Interviewer: The target is a SHOCT domain-containing protein from the TACK group: MSTDEIEAGIRALERRKKELEDSFDSLERKRKSGEVSEDEYQSERKKIEREFVEVMDRLAQYRFQRSGFSG

The starting binder is a nanobody: QVQLVESGGGLVQAGGTLKLSCAASGSTDSLNSMAWYRQAPGKQRELVASISAGGLILYADSVKGRFTISKDNAENTLYLRMNSLKPEDTAVYYCKAARLLRLKMYDYWGQGTQVTVSS

The two are predicted to dock like this:
């Protein structure tokens, strides 16, 4: 994988990370306004958190590969 | 929060083995990852090994094949088994935990444990 492909992957994952943060903020507002039930809130929160962990793991892999290629 | 206490450091001859421990306490249910870093005199702190809640394990190239990271989830204790130690491994070793809280990552650090490898 080239340096350009690694950088593009990092940027894409950083974008996805931001999208998940925004989705979480939106979900929190809906909970406070009563737009979603507690059950819906917990279900959606778990989905967002699961993907966030996956994104962070993939970011760690790409960042580690970028660091190793410099050596 | 999260408190981290490292132990297991010491003086060892080259070729020797040490096992470091990092006991985590407090709000440990939301830990996303734990890691070992080290800092040698005059150098920047560097990642040695990490383990995530998703099972991702990473090693610095300089320690691959010699060091093993593991975690006991029941005891909330992170380990680093260091084999075939070299003088270049001499450093203060720090435990780090990353806590995921409402999609924000918070880093927590131990005070460190000294590892000294004599030739």
């Amino acid at each position: 994988m080239s340096t350009d492909e690694i950088e593009a992957g990092i940027r894409a994952l950083e974008r996805r990370k931001k999208e998940l943060e925004d989705s979480f903020d939106s979900l929190e507002r809906k909970r406070k306004s009563g737009e979603v039930s507690e059950d819906e809130y917990q279900s959606e929160r778990k989905k967002i958190e699961r993907e966030f962990v996956e994104v962070m793991d993939r970011l760690a892999q790409y960042r580690f590969q970028r660091s190793g290629f410099s050596g | 929060q999260v408190q981290l206490v490292e132990s297991g450091g010491g003086l060892v001859q080259a070729g020797g083995t040490l096992k470091l421990s990092c006991a985590a306490s407090g709000s440990t249910d939301s830990l996303n990852s734990m890691a070992w870093y080290r800092q040698a005199p005059g150098k920047q702190r560097e990642l040695v090994a990490s383990i995530s809640a998703g099972g991702l394990i990473l090693y610095a190239d300089s320690v691959k094949g010699r060091f093993t990271i593991s975690k006991d989830n029941a005891e909330n204790t992170l380990y680093l088994r260091m084999n075939s130690l070299k003088p270049e491994d001499t450093a203060v070793y720090y435990c780090k935990a990353a806590r995921l809280l409402r999609l924000k990552m918070y880093d927590y650090w131990g005070q460190g444990t000294q590892v000294t490898v004599s030739s």

Where do they meet?

Designer: On a helical surface of the target. In the binder's CDR3 loop, L100 and L103 cover a hydrophobic patch around target F24, I48 and F52, while R102 pairs with target E28. In CDR2, S52 and L56 meet target D57, and L58 joins framework L47 against target F64. Numbering is sequential along each chain, not by an antibody scheme. All structures and outcomes here are computed, not measured.

Interviewer: Does the first round, N32H with L58T, weaken the interaction?

Designer: Binder N32 grazes target V53, and L58 rests on target A60 and F64. Yes, predicted binding weakens, so the start remains the reference, the best design so far. No reliable pose emerges, though threonine may cover that hydrophobic surface poorly.

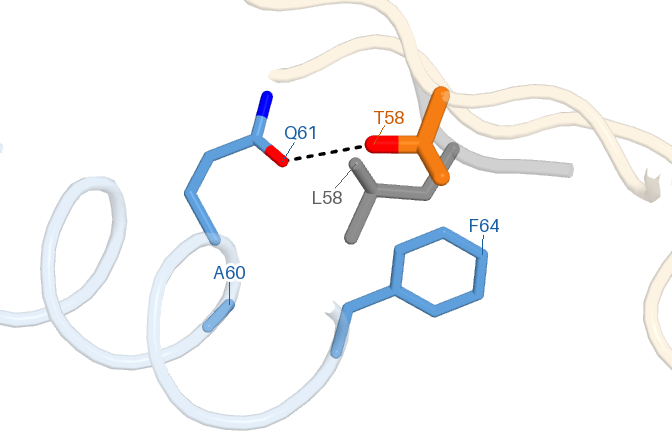
L58T is shown by target A60, Q61 and F64, with the old side chain gray, the new orange and target residues blue. Throughout, dashed lines are the polar contacts of just the one model drawn; the description keeps to bonds found in a majority of the models.

Interviewer: Which way do G54Y, L58R, Y59I and L103E shift affinity?

Designer: Binder G54 and Y59 skim target D57 and F64 respectively, L58 covers target A60 and F64, and L103 sits in the hydrophobic patch. Downward, the prediction says. The placement is uncertain, but putting charges at two greasy contacts is plausibly costly.

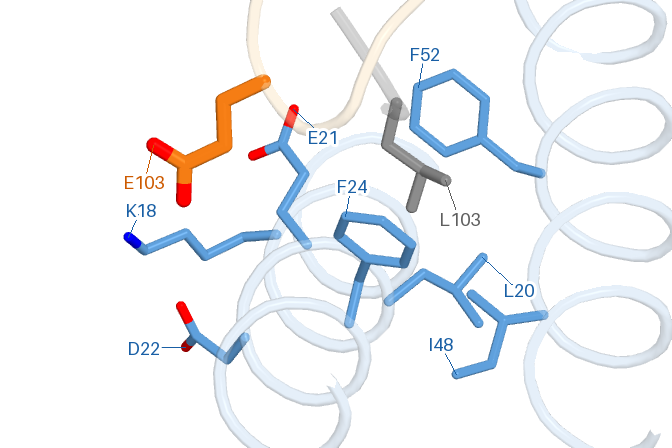
L103E is overlaid on the earlier pose, near target E21, F24, I48 and F52.

Interviewer: N32Y, L100F, R102W and L103I: good idea or bad?

Designer: Binder N32 brushes target V53, L100 and L103 share target F52, and R102 meets target F24 and E28. Neither, really: predicted binding holds steady, and the reference stays. Binder Y32 gains hydrogen bonds to target D57 and the M56 backbone, but the E28 salt bridge goes, binder I103 reaches less of the patch, and L47 leaves target F64. Gains and losses may cancel.

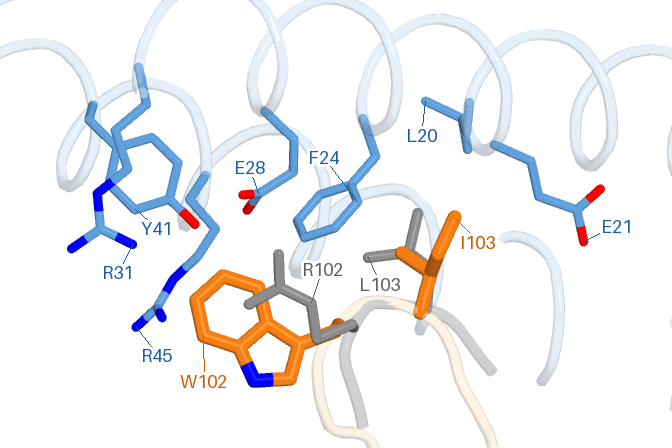
L103I and R102W appear with target E21, F24 and E28.

Interviewer: Might N32I with M105L make a weaker binder?

Designer: Binder N32 hardly reaches target V53, and M105 has no steady partner. Not weaker; predicted to be stronger, in fact, and this becomes the reference. Binder I32 settles against target V53, L105 grazes target M56, and L100 picks up target E49. Better hydrophobic fit probably helps, though neither mutation is tested alone.

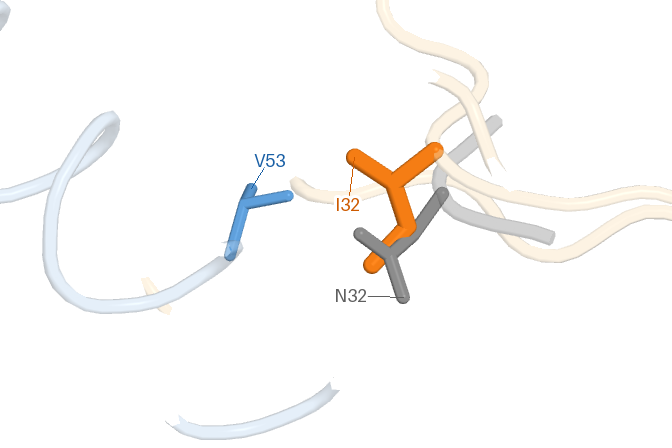
N32I is shown beside target V53.

Interviewer: Do S52A and L56V loosen the interaction?

Designer: Binder S52 hydrogen-bonds to target D57, and L56 lies against target D57 and Q61. Yes, predicted binding weakens greatly. Valine keeps those partners, but alanine loses the hydrogen bond, and CDR3 contacts from L100 to target E49 and R102 to target Y41 disappear. Giving up that bond with no packing in return may be the trouble.

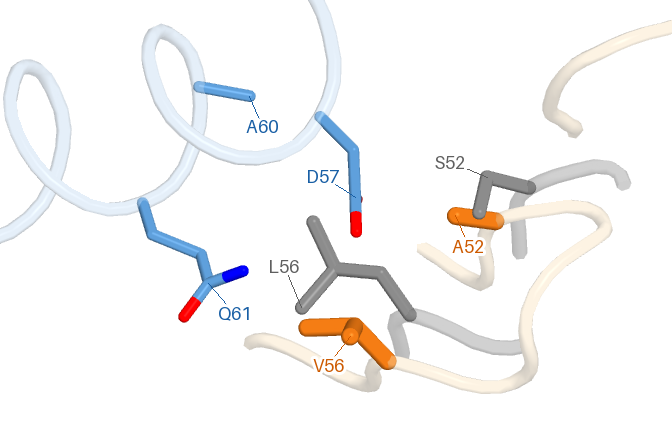
L56V and S52A appear with target D57, A60 and Q61.

Interviewer: Predict the direction for G54N with L105W.

Designer: Binder G54 only brushes target D57, as L105 does target M56. Sharply downward for expected affinity. There is no dependable pose to explain it, though either larger side chain could crowd the interface.

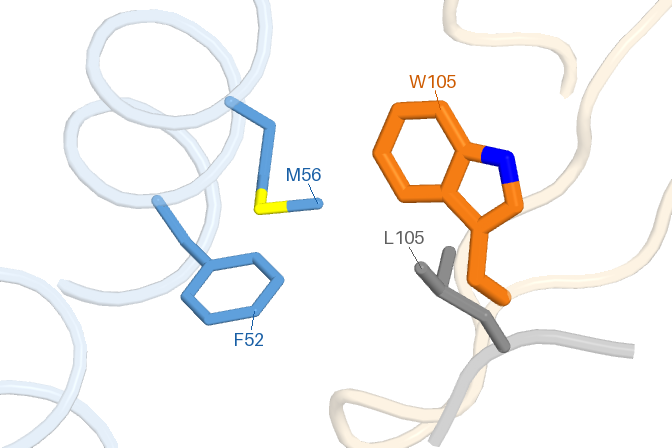
L105W is shown with target F52 and M56.

Interviewer: S52R, L56F, L58I and R102K: good or bad for binding?

Designer: The three CDR2 residues span target D57, A60, Q61 and F64, while binder R102 engages target F24, E28 and Y41. Bad; modelled binding drops. Binder R52 gains a salt bridge to target D57, but F56 keeps only target Q61, I58 only target F64, and K102 only target F24. The new charge pair apparently cannot offset the losses.

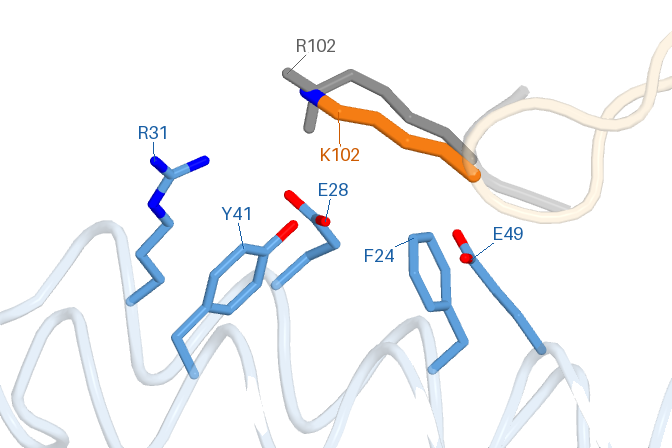
R102K appears among target F24, E28, R31 and Y41.

Interviewer: Would A53V, G54T, Y59M and L103I leave the binder weaker?

Designer: Binder A53 has no stable contact, G54 and Y59 skim target D57 and F64, and L103 occupies the hydrophobic patch. No, it is predicted stronger, and all four carry forward into the reference. Binder T54 hydrogen-bonds to target D57, I103 retains the patch, and L105 now presses on target F52 and M56, although R102 loses target Y41. A hydroxyl suits aspartate, so threonine may contribute, but the credit cannot be separated.

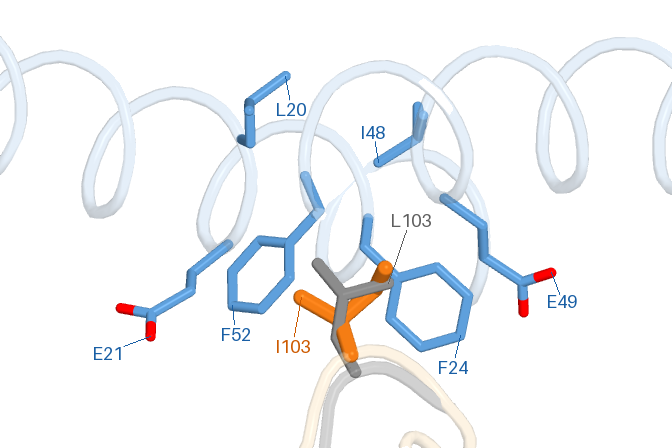
L103I is shown with target E21, F24, I48, E49 and F52.

Interviewer: Do L56I and R102Q weaken the interaction?

Designer: Binder L56 touches target D57 and Q61, and in this reference R102 touches just target F24. No, predicted binding is essentially unaffected, and the reference stands. Isoleucine keeps target Q61 and glutamine keeps target F24, suggesting that arginine's charge is dispensable here.

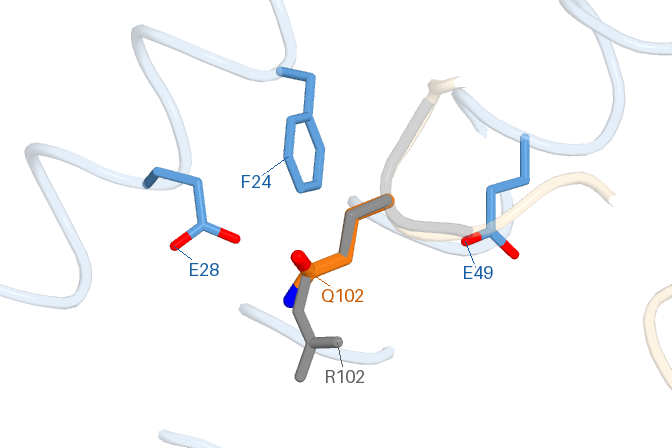
R102Q appears beside target F24, E28 and E49.

Interviewer: Where does affinity go with S52K and T54I?

Designer: Binder S52 and T54 both hydrogen-bond to target D57. Computed affinity falls steeply. No trustworthy pose results, but removing both hydroxyls may leave that aspartate poorly partnered, even with a lysine available.

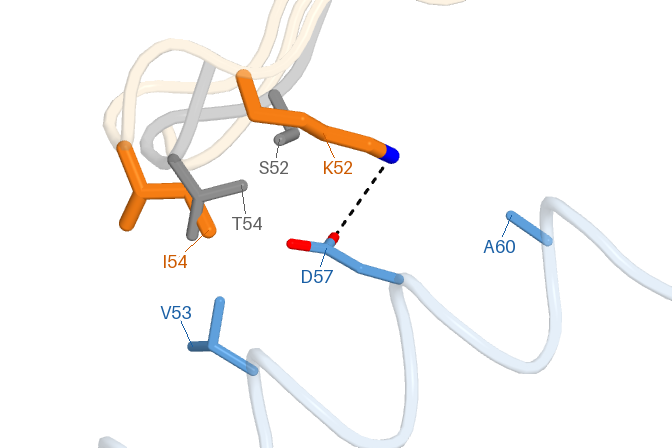
S52K and T54I are shown with target V53, D57 and A60.

Interviewer: S52F with A98L: good idea or bad?

Designer: Binder S52 has that bond to target D57, and A98 makes no lasting contact. Good idea; predicted affinity rises, giving a new reference. Binder F52 spreads over target M56, D57 and A60, I32 shifts from target V53 to M56, and L98 still has no steady partner. The ring's packing probably repays the lost bond, particularly with binder T54 still bonded to the aspartate, though an indirect effect of A98L is possible.

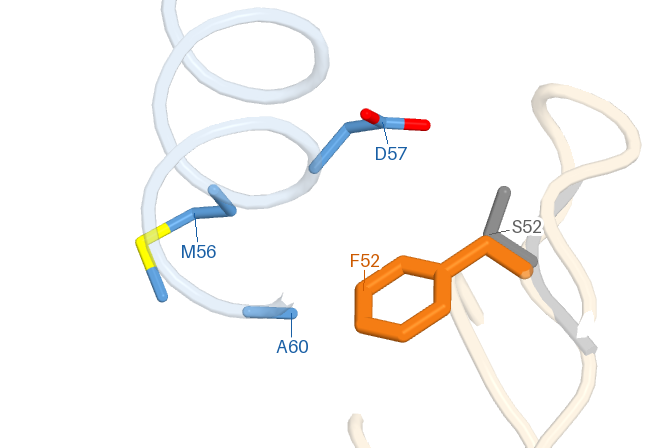
S52F appears with target M56, D57 and A60.

Interviewer: Can you tell me whether R102G with L105E makes a weaker binder?

Designer: Here binder R102 lies on target F24 and pairs with E28, while L105 covers target F52 and M56. Yes, a weaker binder is predicted. Glycine makes only glancing contacts, and binder I103 loses target I48 and E49. Binder E105 forms a salt bridge with target K17 but sits near target E21. Lost packing and charge repulsion could both matter.

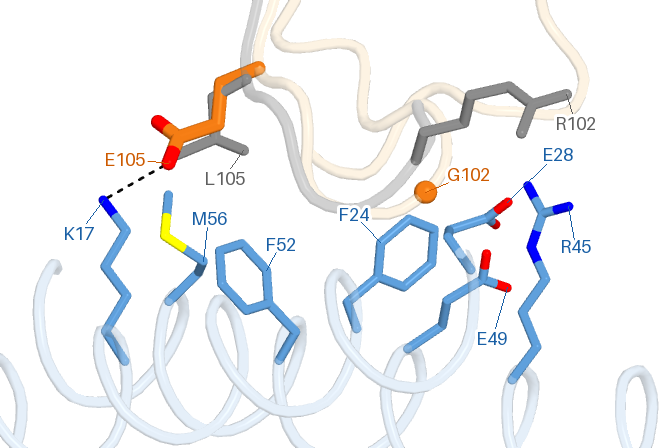
L105E and R102G are shown with target K17, F24, E28, F52 and M56.

Interviewer: Does L105E weaken the interaction when paired with F52S?

Designer: Binder F52 covers target M56, D57 and A60, and L105 rests on target F52 and M56. Yes, the modelled interaction weakens. Serine regains its bond to target D57, but the ring's packing is gone and binder I32 leaves target M56. Glutamate again lies near both target K17 and E21. Its salt bridge seems insufficient compensation, although neither round isolates it.

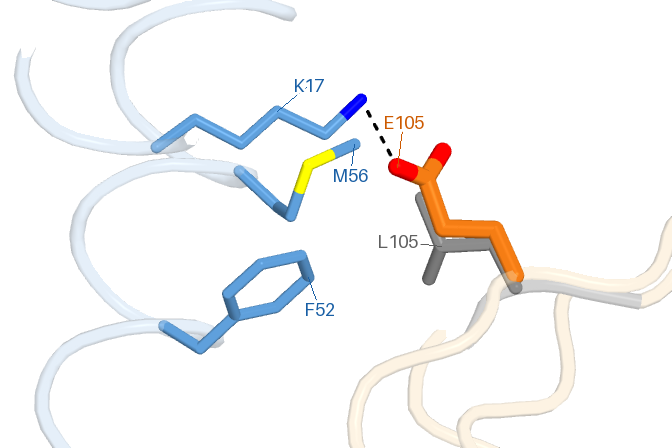
L105E appears beside target K17, F52 and M56.

Interviewer: Which direction for F52V, L56M, L100D and R102N?

Designer: Binder F52 and L56 flank target D57, L100 leans on target F52, and R102 meets target F24 and E28. Far downward, by prediction. Without a credible pose the cause is unclear, but aspartate seems a poor match for an aromatic surface.

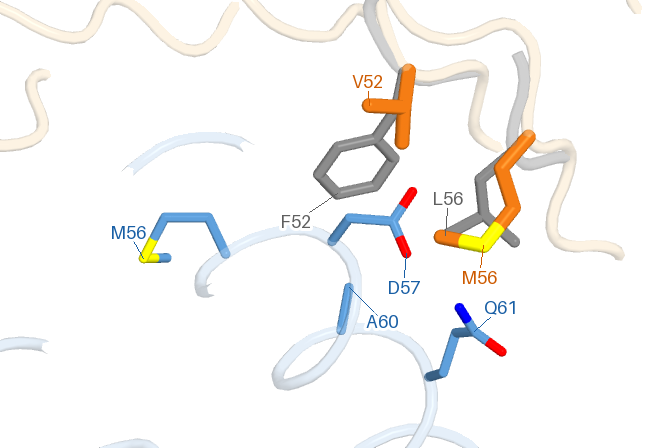
F52V and L56M are overlaid on the earlier pose, near target M56, D57, A60 and Q61.

Interviewer: And F52I, L100D, R102I and L105V: good or bad?

Designer: Binder F52 and L105 share target M56, L100 touches target F52, and R102 reaches target F24 and E28. Bad; expected binding drops heavily, with no settled pose. L100D again draws suspicion, but both rounds also remove the binder's ring at 52 and arginine at 102.

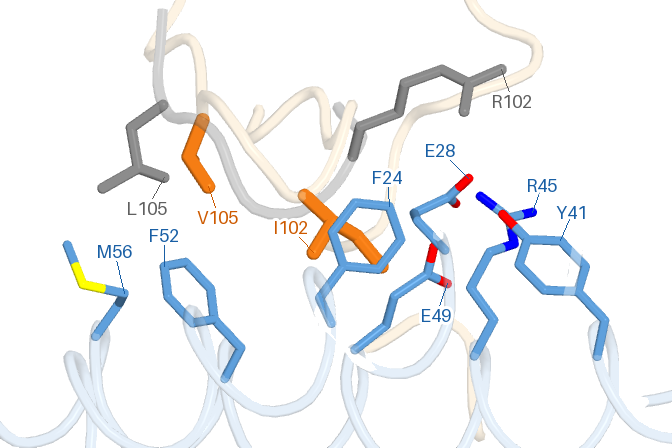
R102I and L105V are shown with target F24, E28, F52 and M56.

Interviewer: I wonder whether L56P with L100I gives a weaker binder.

Designer: Binder L56 lies along target D57 and Q61, and L100 against target F52. Yes, much weaker in the prediction, and the new contacts are unresolved. Proline may distort CDR2, or isoleucine's branching may fit CDR3 badly.

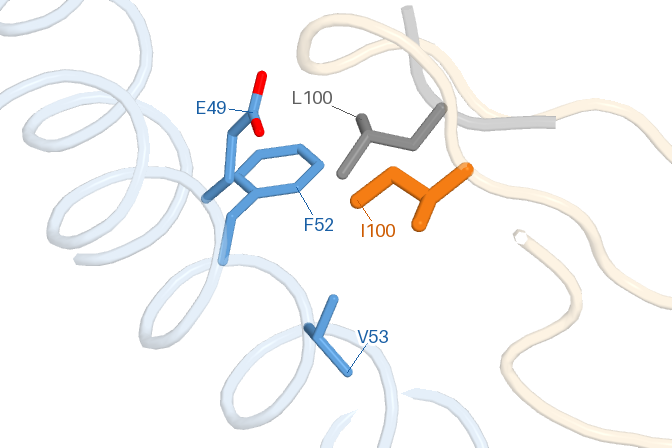
L100I appears with target E49, F52 and V53.

Interviewer: Which design comes out best overall?

Designer: The one from round eleven: QVQLVESGGGLVQAGGTLKLSCAASGSTDSLISMAWYRQAPGKQRELVASIFVTGLILMADSVKGRFTISKDNAENTLYLRMNSLKPEDTAVYYCKALRLLRIKLYDYWGQGTQVTVSS

It carries N32I, S52F, A53V, G54T, Y59M, A98L, L103I and M105L. It is predicted to bind far better than the start, with moderate confidence in the modelled interface.

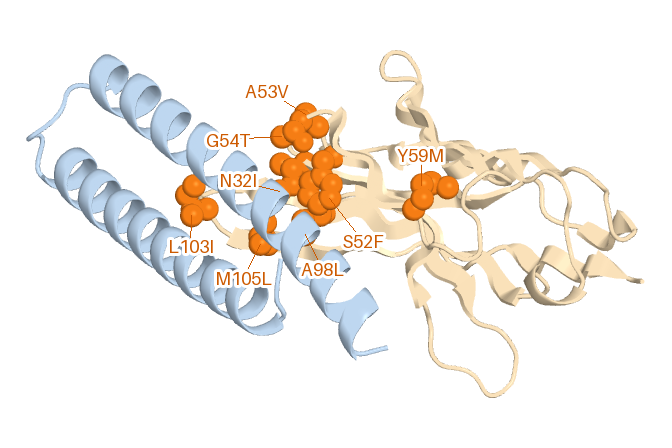
The final complex shows the target in pale blue and the binder in pale orange, with side chains changed from the start as orange spheres.

Interviewer: So what does this target want from a binder?

Designer: The predictions favor hydrophobic coverage with a well-placed hydrogen bond. In CDR3, that means binder L100, I103 and L105 over target F24, I48, F52 and M56, with CDR1's I32 also on that methionine. Binder position 102 seems to need a side chain that reaches target F24 more than it needs a charge.

In CDR2, they favor phenylalanine at 52, threonine at 54 to bond with target D57, and leucines at 56 and 58 extending to target Q61 and F64, beside framework L47.

They disfavor designs with acidic residues at binder 100, 103 or 105, tryptophan at 105, proline at 56, or a bond to target D57 surrendered without packing in return. Since the mutations come in groups, each single-position preference remains an inference.